# Nanobody variants against a bacterial RelE/ParE family toxin

The target is the RelE/ParE family toxin component of a bacterial toxin-antitoxin system.

Target sequence: MKPLSFHPEIAIDIKGSYNWYEKQLEGLGKEFLYELENGFEAIQNFPNAWANYQYDFKRYILNKFPFSIIYKESNEEIFIIVVMHNSRKPNYWADRII

Starting nanobody, numbered sequentially along the chain: QVQLVESGGGLVQPGGSLRLSCAASGFTISIATMTWVRQAPGKGPEWIADIDDVEAFTRDDSTKGRFTISRDNAKNTLYLQMTSLKPEDTALYYCTAIRLVLTGARLFSDYRGPGTQVTVSS

Co-folded model of the target and the binder:
Amino acid sequence: MKPLSFHPEIAIDIKGSYNWYEKQLEGLGKEFLYELENGFEAIQNFPNAWANYQYDFKRYILNKFPFSIIYKESNEEIFIIVVMHNSRKPNYWADRII
Amino acid sequence: QVQLVESGGGLVQPGGSLRLSCAASGFTISIATMTWVRQAPGKGPEWIADIDDVEAFTRDDSTKGRFTISRDNAKNTLYLQMTSLKPEDTALYYCTAIRLVLTGARLFSDYRGPGTQVTVSS
């Protein structure tokens, strides 16, 4: 399995959503984090199994939450560029593309 | 190695005040989301308040502005100031911590203290 790497802003992407879900119901934010961990593991195990997206990236859609993980596989790693709400437009993270 | 230890509970009369403390060791509370939770006998856990590096929030419906969360980063200690206490506030109060780590596929570490008992009775 190739290692995961994360865009520096991923922590910010996740923290805001975690805090919002915890305010709705205690433990819901942790469920969100577990679903993300499951998604990262699925991407790491099967990096080619998920739908093509823009800019040669792929999209993994979470099962229980309206969020997606956007990533790209290279020879050395699997790069996670954004964790985003499904209603967001793809151009808001385009400046993260090197 | 990570430890959360609550203190400051006890028996108090209705209308009284208490300040609960949660002393943390093995990590720095300023980089975590710290939370106060209470659990009365026979009931499920109830979120009271949380605080992180951006802001603090307190539950509006059960505490109605009577409880204030704060922290002292130099002492690595979380606080809950409770005022105008009612018998309905009787519960085990404990703190939790969650920190995003982003190590491999692992996103977070979480911790919980054993709690301190608050009893509000005449």

All structures and all changes in binding described here are computed predictions, and none has been checked by experiment.

## I98R

The first candidate carries I98R in CDR3, an edit expected to hurt binding. In the starting design, I98 rests against the target's Y18 and L33. The arginine variant cannot be placed reliably, so it is only an inference that a long, charged side chain suits this aromatic and aliphatic patch poorly.

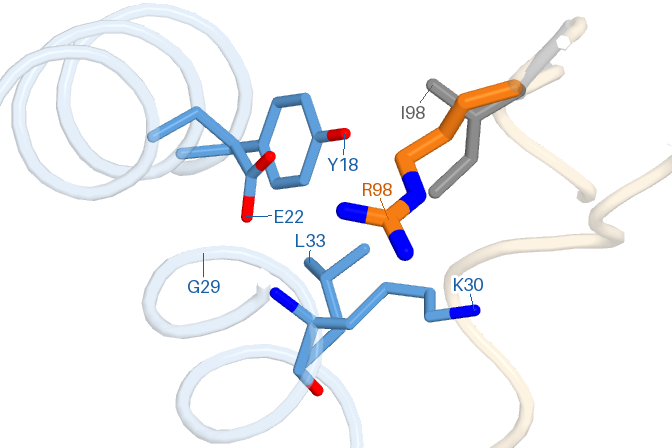
I98R laid onto the earlier design's pose, with the old side chain in gray, the new one in orange and target residues, including Y18 and L33, in blue. Each close-up shows one of several predicted models, with close polar atoms joined by dashes; only those that persist from model to model count as bonds in the text.

## D110E

Lengthening an acidic CDR3 side chain with D110E is expected to make little difference. Aspartate both lies against the target's K30 and forms a salt bridge with it. Glutamate keeps only the salt bridge, while the binder's T33 gains contact with the target's Y18. Either acid seems able to serve, and the starting design is retained.

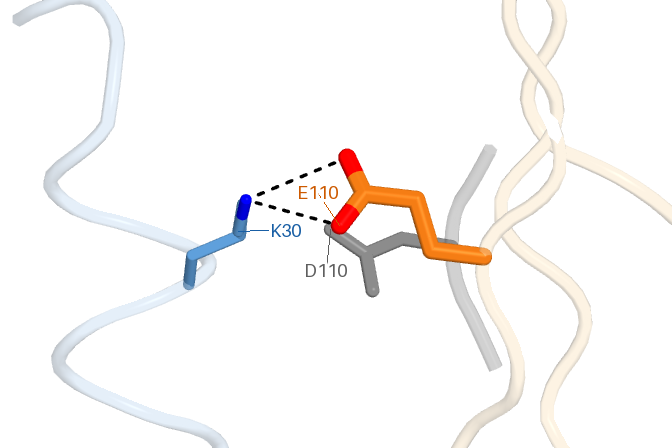
D110E beside the target's K30.

## L100I and L107I

Together, the CDR3 edits L100I and L107I are expected to help greatly. Position 100 stays against the target's I14 and K15 but leaves L33. Position 107 gives up the target's I14 and L33, keeping L36, E37, F40 and its backbone hydrogen bond to E37.

Isoleucine is hydrophobic like leucine but branches nearer the backbone, which may fit the loop better to this helical surface. The contacts alone do not explain the gain, and neither edit can be credited separately. Both are carried forward in the best design so far.

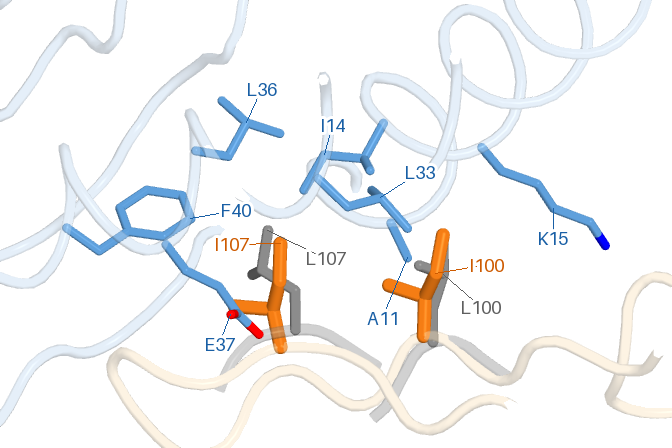
L100I and L107I among target residues including I14, K15, L33, L36, E37 and F40.

## R106Y and I107W

The next candidate combines R106Y and I107W in CDR3 and is expected to hurt binding severely. Before the edits, R106 forms salt bridges with the target's E37 and E41, and I107 sits against its L36, E37 and F40. No dependable binding geometry emerges afterwards. Tyrosine lacks the positive charge and tryptophan may be too bulky, but their effects cannot be separated.

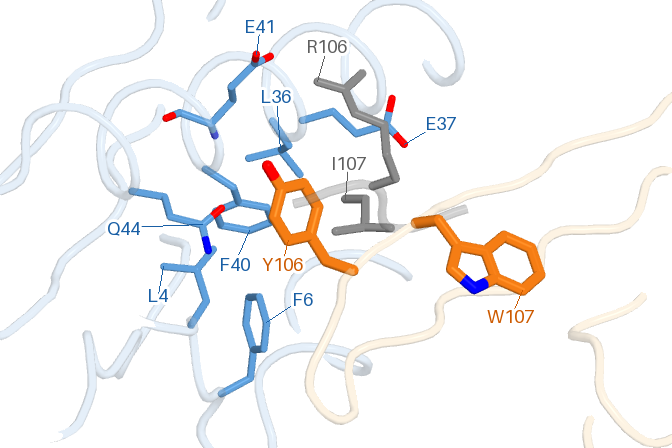
R106Y and I107W near the target's L36, E37, F40 and E41.

## F108D

F108D, also in CDR3, is expected to hurt considerably. The phenylalanine ring lies across the target's K30, L33 and E37, whereas aspartate finds no lasting partner. Other contacts shift, and the binder's D53 loses its salt bridge to the target's K15. The likely cost is the removal of a broad nonpolar surface, compounded by a negative charge near the target's E37.

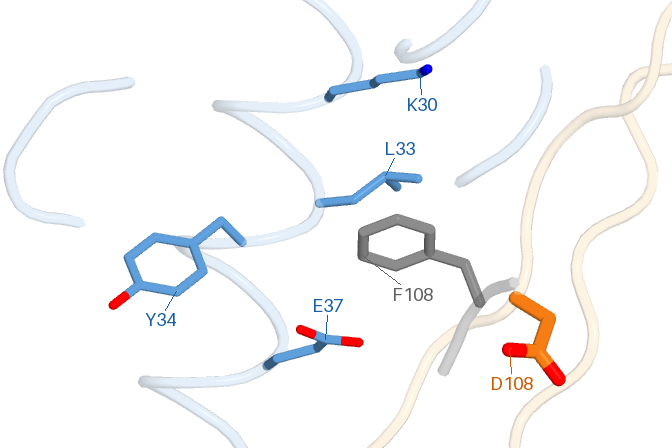
F108D with the target's K30, L33, Y34 and E37.

## D53K and I107E

Pairing D53K in CDR2 with I107E in CDR3 is expected to hurt a great deal. The first edit puts a positive charge where aspartate pairs with the target's K15. The second puts an acid where isoleucine meets the target's L36, E37 and F40. Either could cause repulsion between like charges, although the modelled complex is too uncertain to show new contacts.

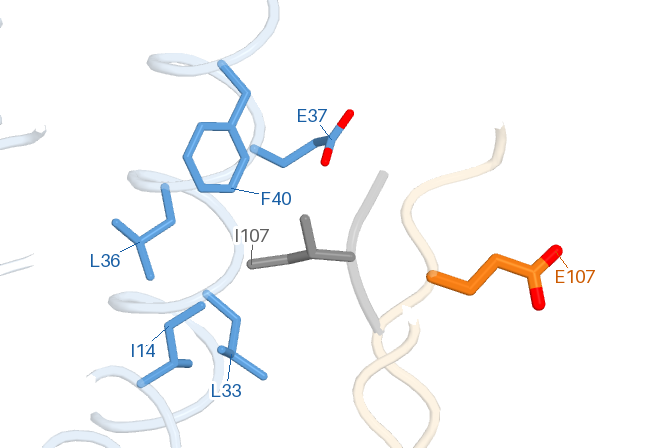
I107E with the target's I14, L33, L36, E37 and F40.

## I107R

On its own, I107R is expected to hurt markedly. Arginine reaches the target's F6, stays against F40 and forms a salt bridge with E37, but isoleucine's contact with L36 and its backbone hydrogen bond to E37 disappear. The binder's A105 also parts from the target's F40 and E41. A new charge pair apparently cannot make up for a disturbed fit of the loop.

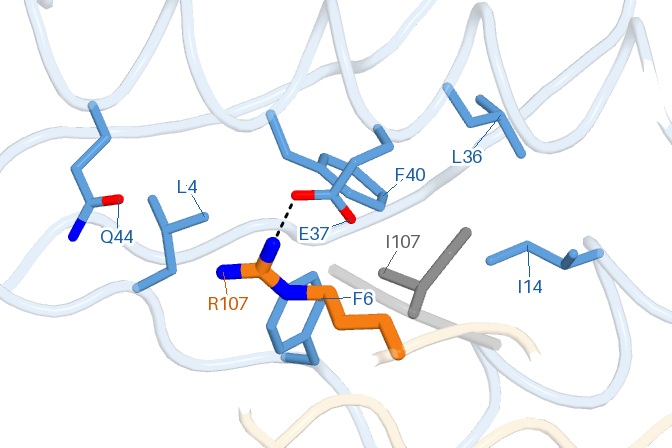
I107R among target residues including F6, L36, E37 and F40.

## G104L

Giving a CDR3 glycine a side chain, through G104L, is expected to hurt substantially. G104 only grazes the target's L4 and F6. Leucine settles against the target's P3 and L4, but the adjacent binder residue A105 loses the target's F40 and E41. Glycine may permit a backbone shape or a close approach that leucine does not.

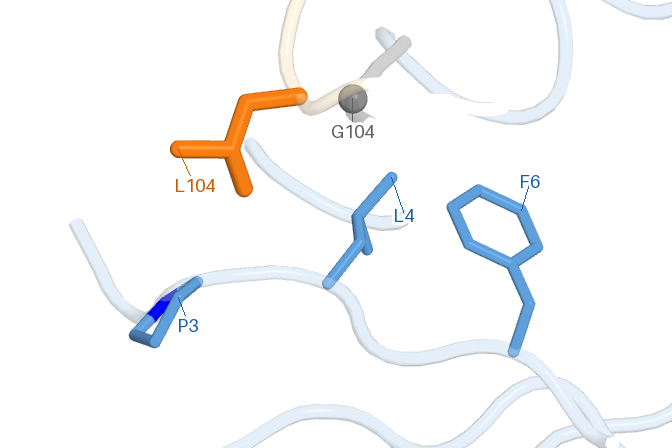
G104L beside the target's P3, L4 and F6.

## I107N

The I107N candidate is expected to hurt binding. Asparagine preserves the backbone hydrogen bond to the target's E37 and adds a further hydrogen bond to it, yet abandons L36 and F40. As with arginine, the binder's A105 leaves the target's F40 and E41. This suggests that nonpolar fit at position 107 matters more than extra polar bonding.

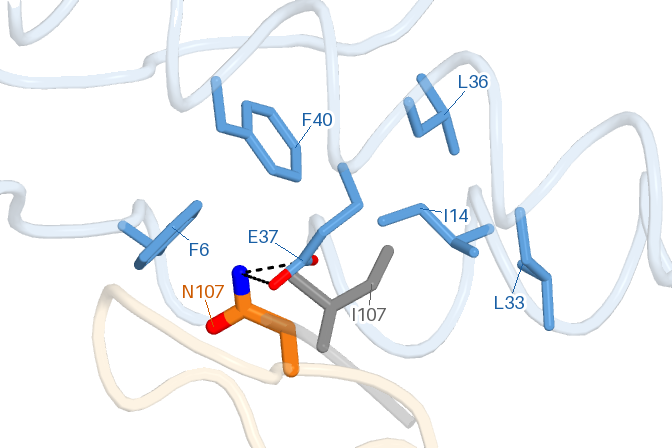
I107N with target residues including L36, E37 and F40.

## I107K and F108W

Made together, I107K and F108W are expected to hurt heavily. The original pair covers the target's helix at K30, L33, L36, E37 and F40, and the variant has no trustworthy placement. Lysine brings charge to a largely nonpolar site and tryptophan needs more room than phenylalanine, but this candidate cannot show whether W108 alone would be tolerated.

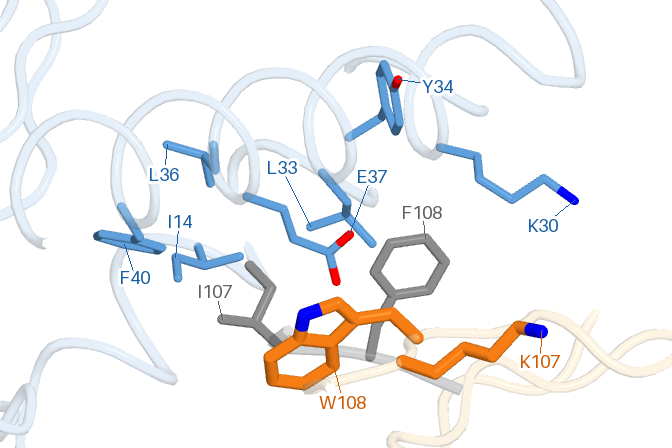
I107K and F108W laid onto the earlier design's pose, near the target's K30, L33, Y34, L36, E37 and F40.

## A105L

Enlarging a CDR3 alanine with A105L is expected to hurt. Leucine touches the same target residues as alanine, F40 and E41, and the binder's I100 and I107 even gain contacts. The contacts therefore offer no clear cause, though the position may simply favor a small side chain.

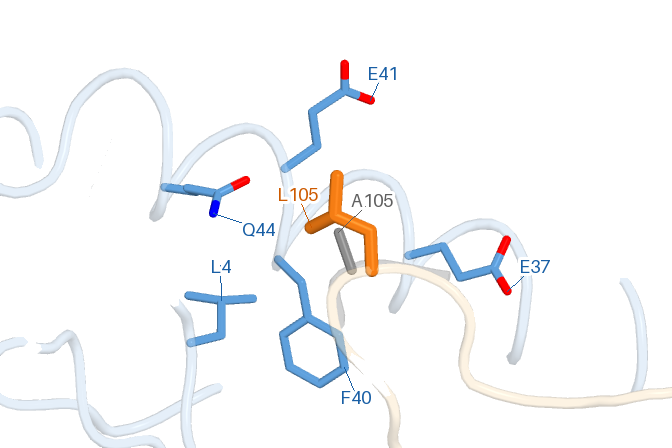
A105L near the target's F40, E41 and Q44.

## I100T and L102K

With I100T and L102K, the change to CDR3 is expected to hurt sharply. In the best design so far, I100 meets the target's I14 and K15, while L102 nestles against its F6, I10 and A11. The variant's position on the target is unresolved. Both edits make hydrophobic contact residues more polar, a plausible cause that cannot be assigned to either alone.

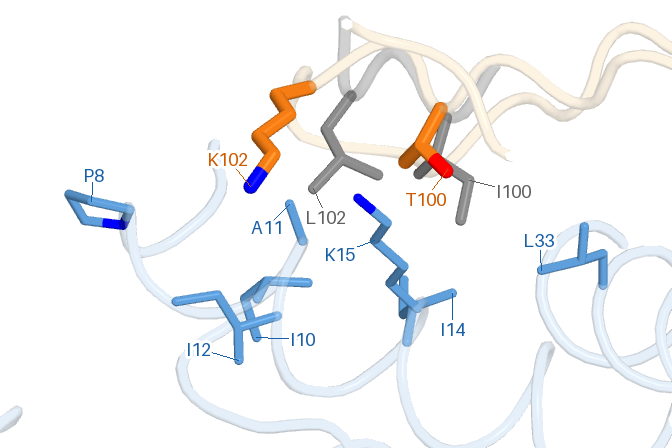
I100T and L102K laid onto the earlier design's pose, near the target's I10, A11, I14 and K15.

## A105R

A105R is expected to hurt binding. Arginine forms a salt bridge with the target's E41 but gives up alanine's close contact with F40 and E41. Since leucine also fares worse here, size seems a likelier problem than charge.

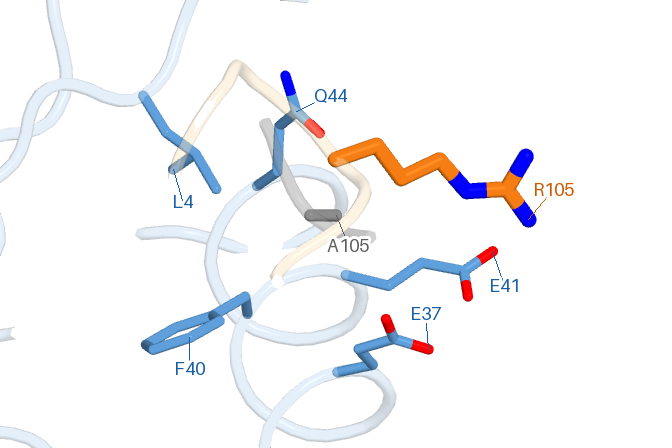
A105R with target residues including E37, F40 and E41.

## T58F

In CDR2, T58F is expected to help. Neither threonine nor phenylalanine holds a stable contact with the target, so any effect appears indirect. The binder's T33 gains a hydrogen bond to the target's N19, its E55 a salt bridge to the target's K23, and its I100 a contact with the target's A11. Meanwhile, framework residues V37 and P45 leave the target's E26, and the binder's I98 leaves the target's L33.

The nanobody may sit a little differently, although the contacts do not reveal why. T58F joins L100I and L107I in the best design so far.

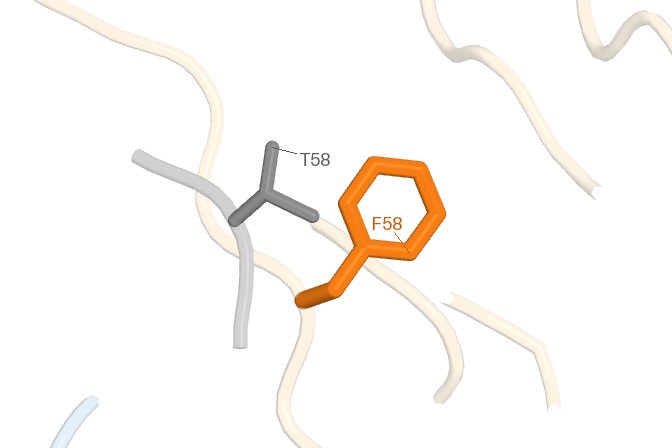
T58F, with no target residue close enough to be drawn.

## G104I and A105R

Combining G104I with A105R is expected to hurt greatly. Isoleucine loses glycine's light touch on the target's L4 and F6, and arginine merely brushes the target's E37 where alanine lies against F40 and E41. The binder's I107 also loses the target's I14. The result agrees with the earlier single edits in suggesting that this stretch tolerates bulk poorly, without dividing the cost between the two positions.

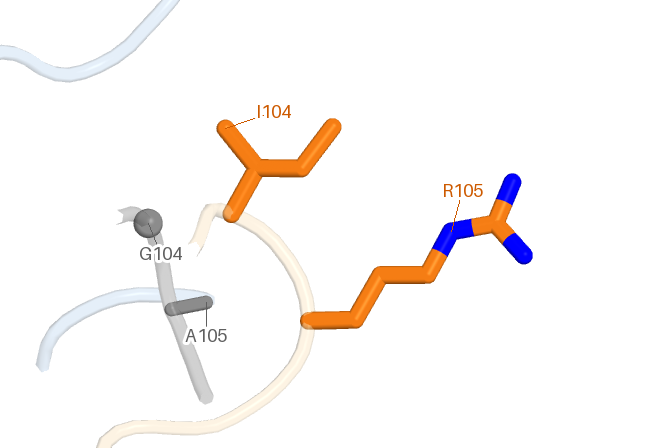
G104I and A105R, with the old binder laid onto the new pose and no target residue near enough to be drawn.

## R106S and I107L

The candidate bearing R106S and I107L is expected to hurt binding by a wide margin. Serine hardly reaches the target's E37, and arginine's salt bridges to E37 and E41 are gone. Leucine keeps all of isoleucine's contacts and adds the target's L33, while the binder's A105 loses the target's F40. The missing charge is a plausible cause, but I107L also undoes half of an earlier favorable pair, so either edit may contribute.

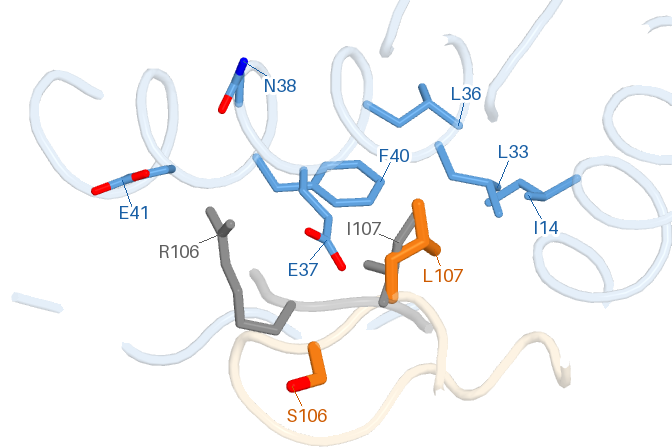
R106S and I107L among target residues including L33, L36, E37, F40 and E41.

## L100I, L107I and T58F together

The best design overall carries L100I, L107I and T58F, which together are expected to help greatly relative to the start. Its interface is predicted with moderate confidence.

Final sequence: QVQLVESGGGLVQPGGSLRLSCAASGFTISIATMTWVRQAPGKGPEWIADIDDVEAFFRDDSTKGRFTISRDNAKNTLYLQMTSLKPEDTALYYCTAIRIVLTGARIFSDYRGPGTQVTVSS

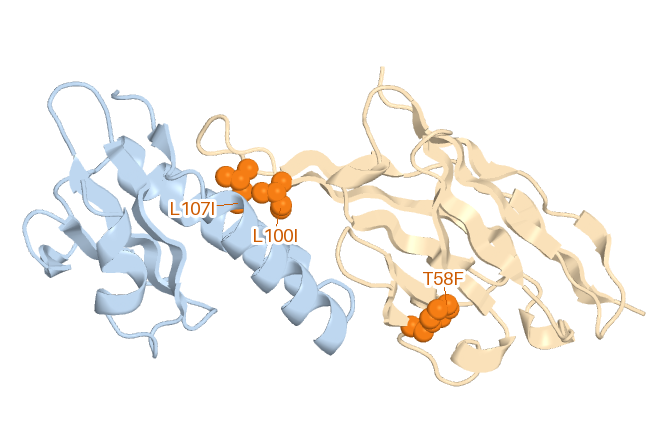
The whole final complex, with the target in pale blue, the binder in pale orange and the side chains changed by T58F, L100I and L107I as orange spheres.

## What this target wants from a binder

The predictions favor a hydrophobic CDR3 laid across the target's helices. The binder's I98 meets the target's Y18, I100 and L102 cover the target's F6, I10, A11 and I14, and I107 and F108 cover its helical face from K30 to F40. Isoleucines at 100 and 107 are preferred to leucines as a pair, and phenylalanine at 108 is strongly preferred to aspartate. Between these anchors, the binder's G104 and A105 are best kept small.

Around this core, the favored design matches charges: binder R106 with target E37 and E41, binder D53 with target K15, binder E55 with target K23, and an acid at binder position 110 with target K30. The individual worth of these pairs is not isolated. Phenylalanine at binder position 58 is also favored, apparently indirectly.

The predictions argue against charged or polar side chains at the hydrophobic anchors, against bulk at 104 and 105, and against trading a close nonpolar fit for an extra salt bridge or hydrogen bond.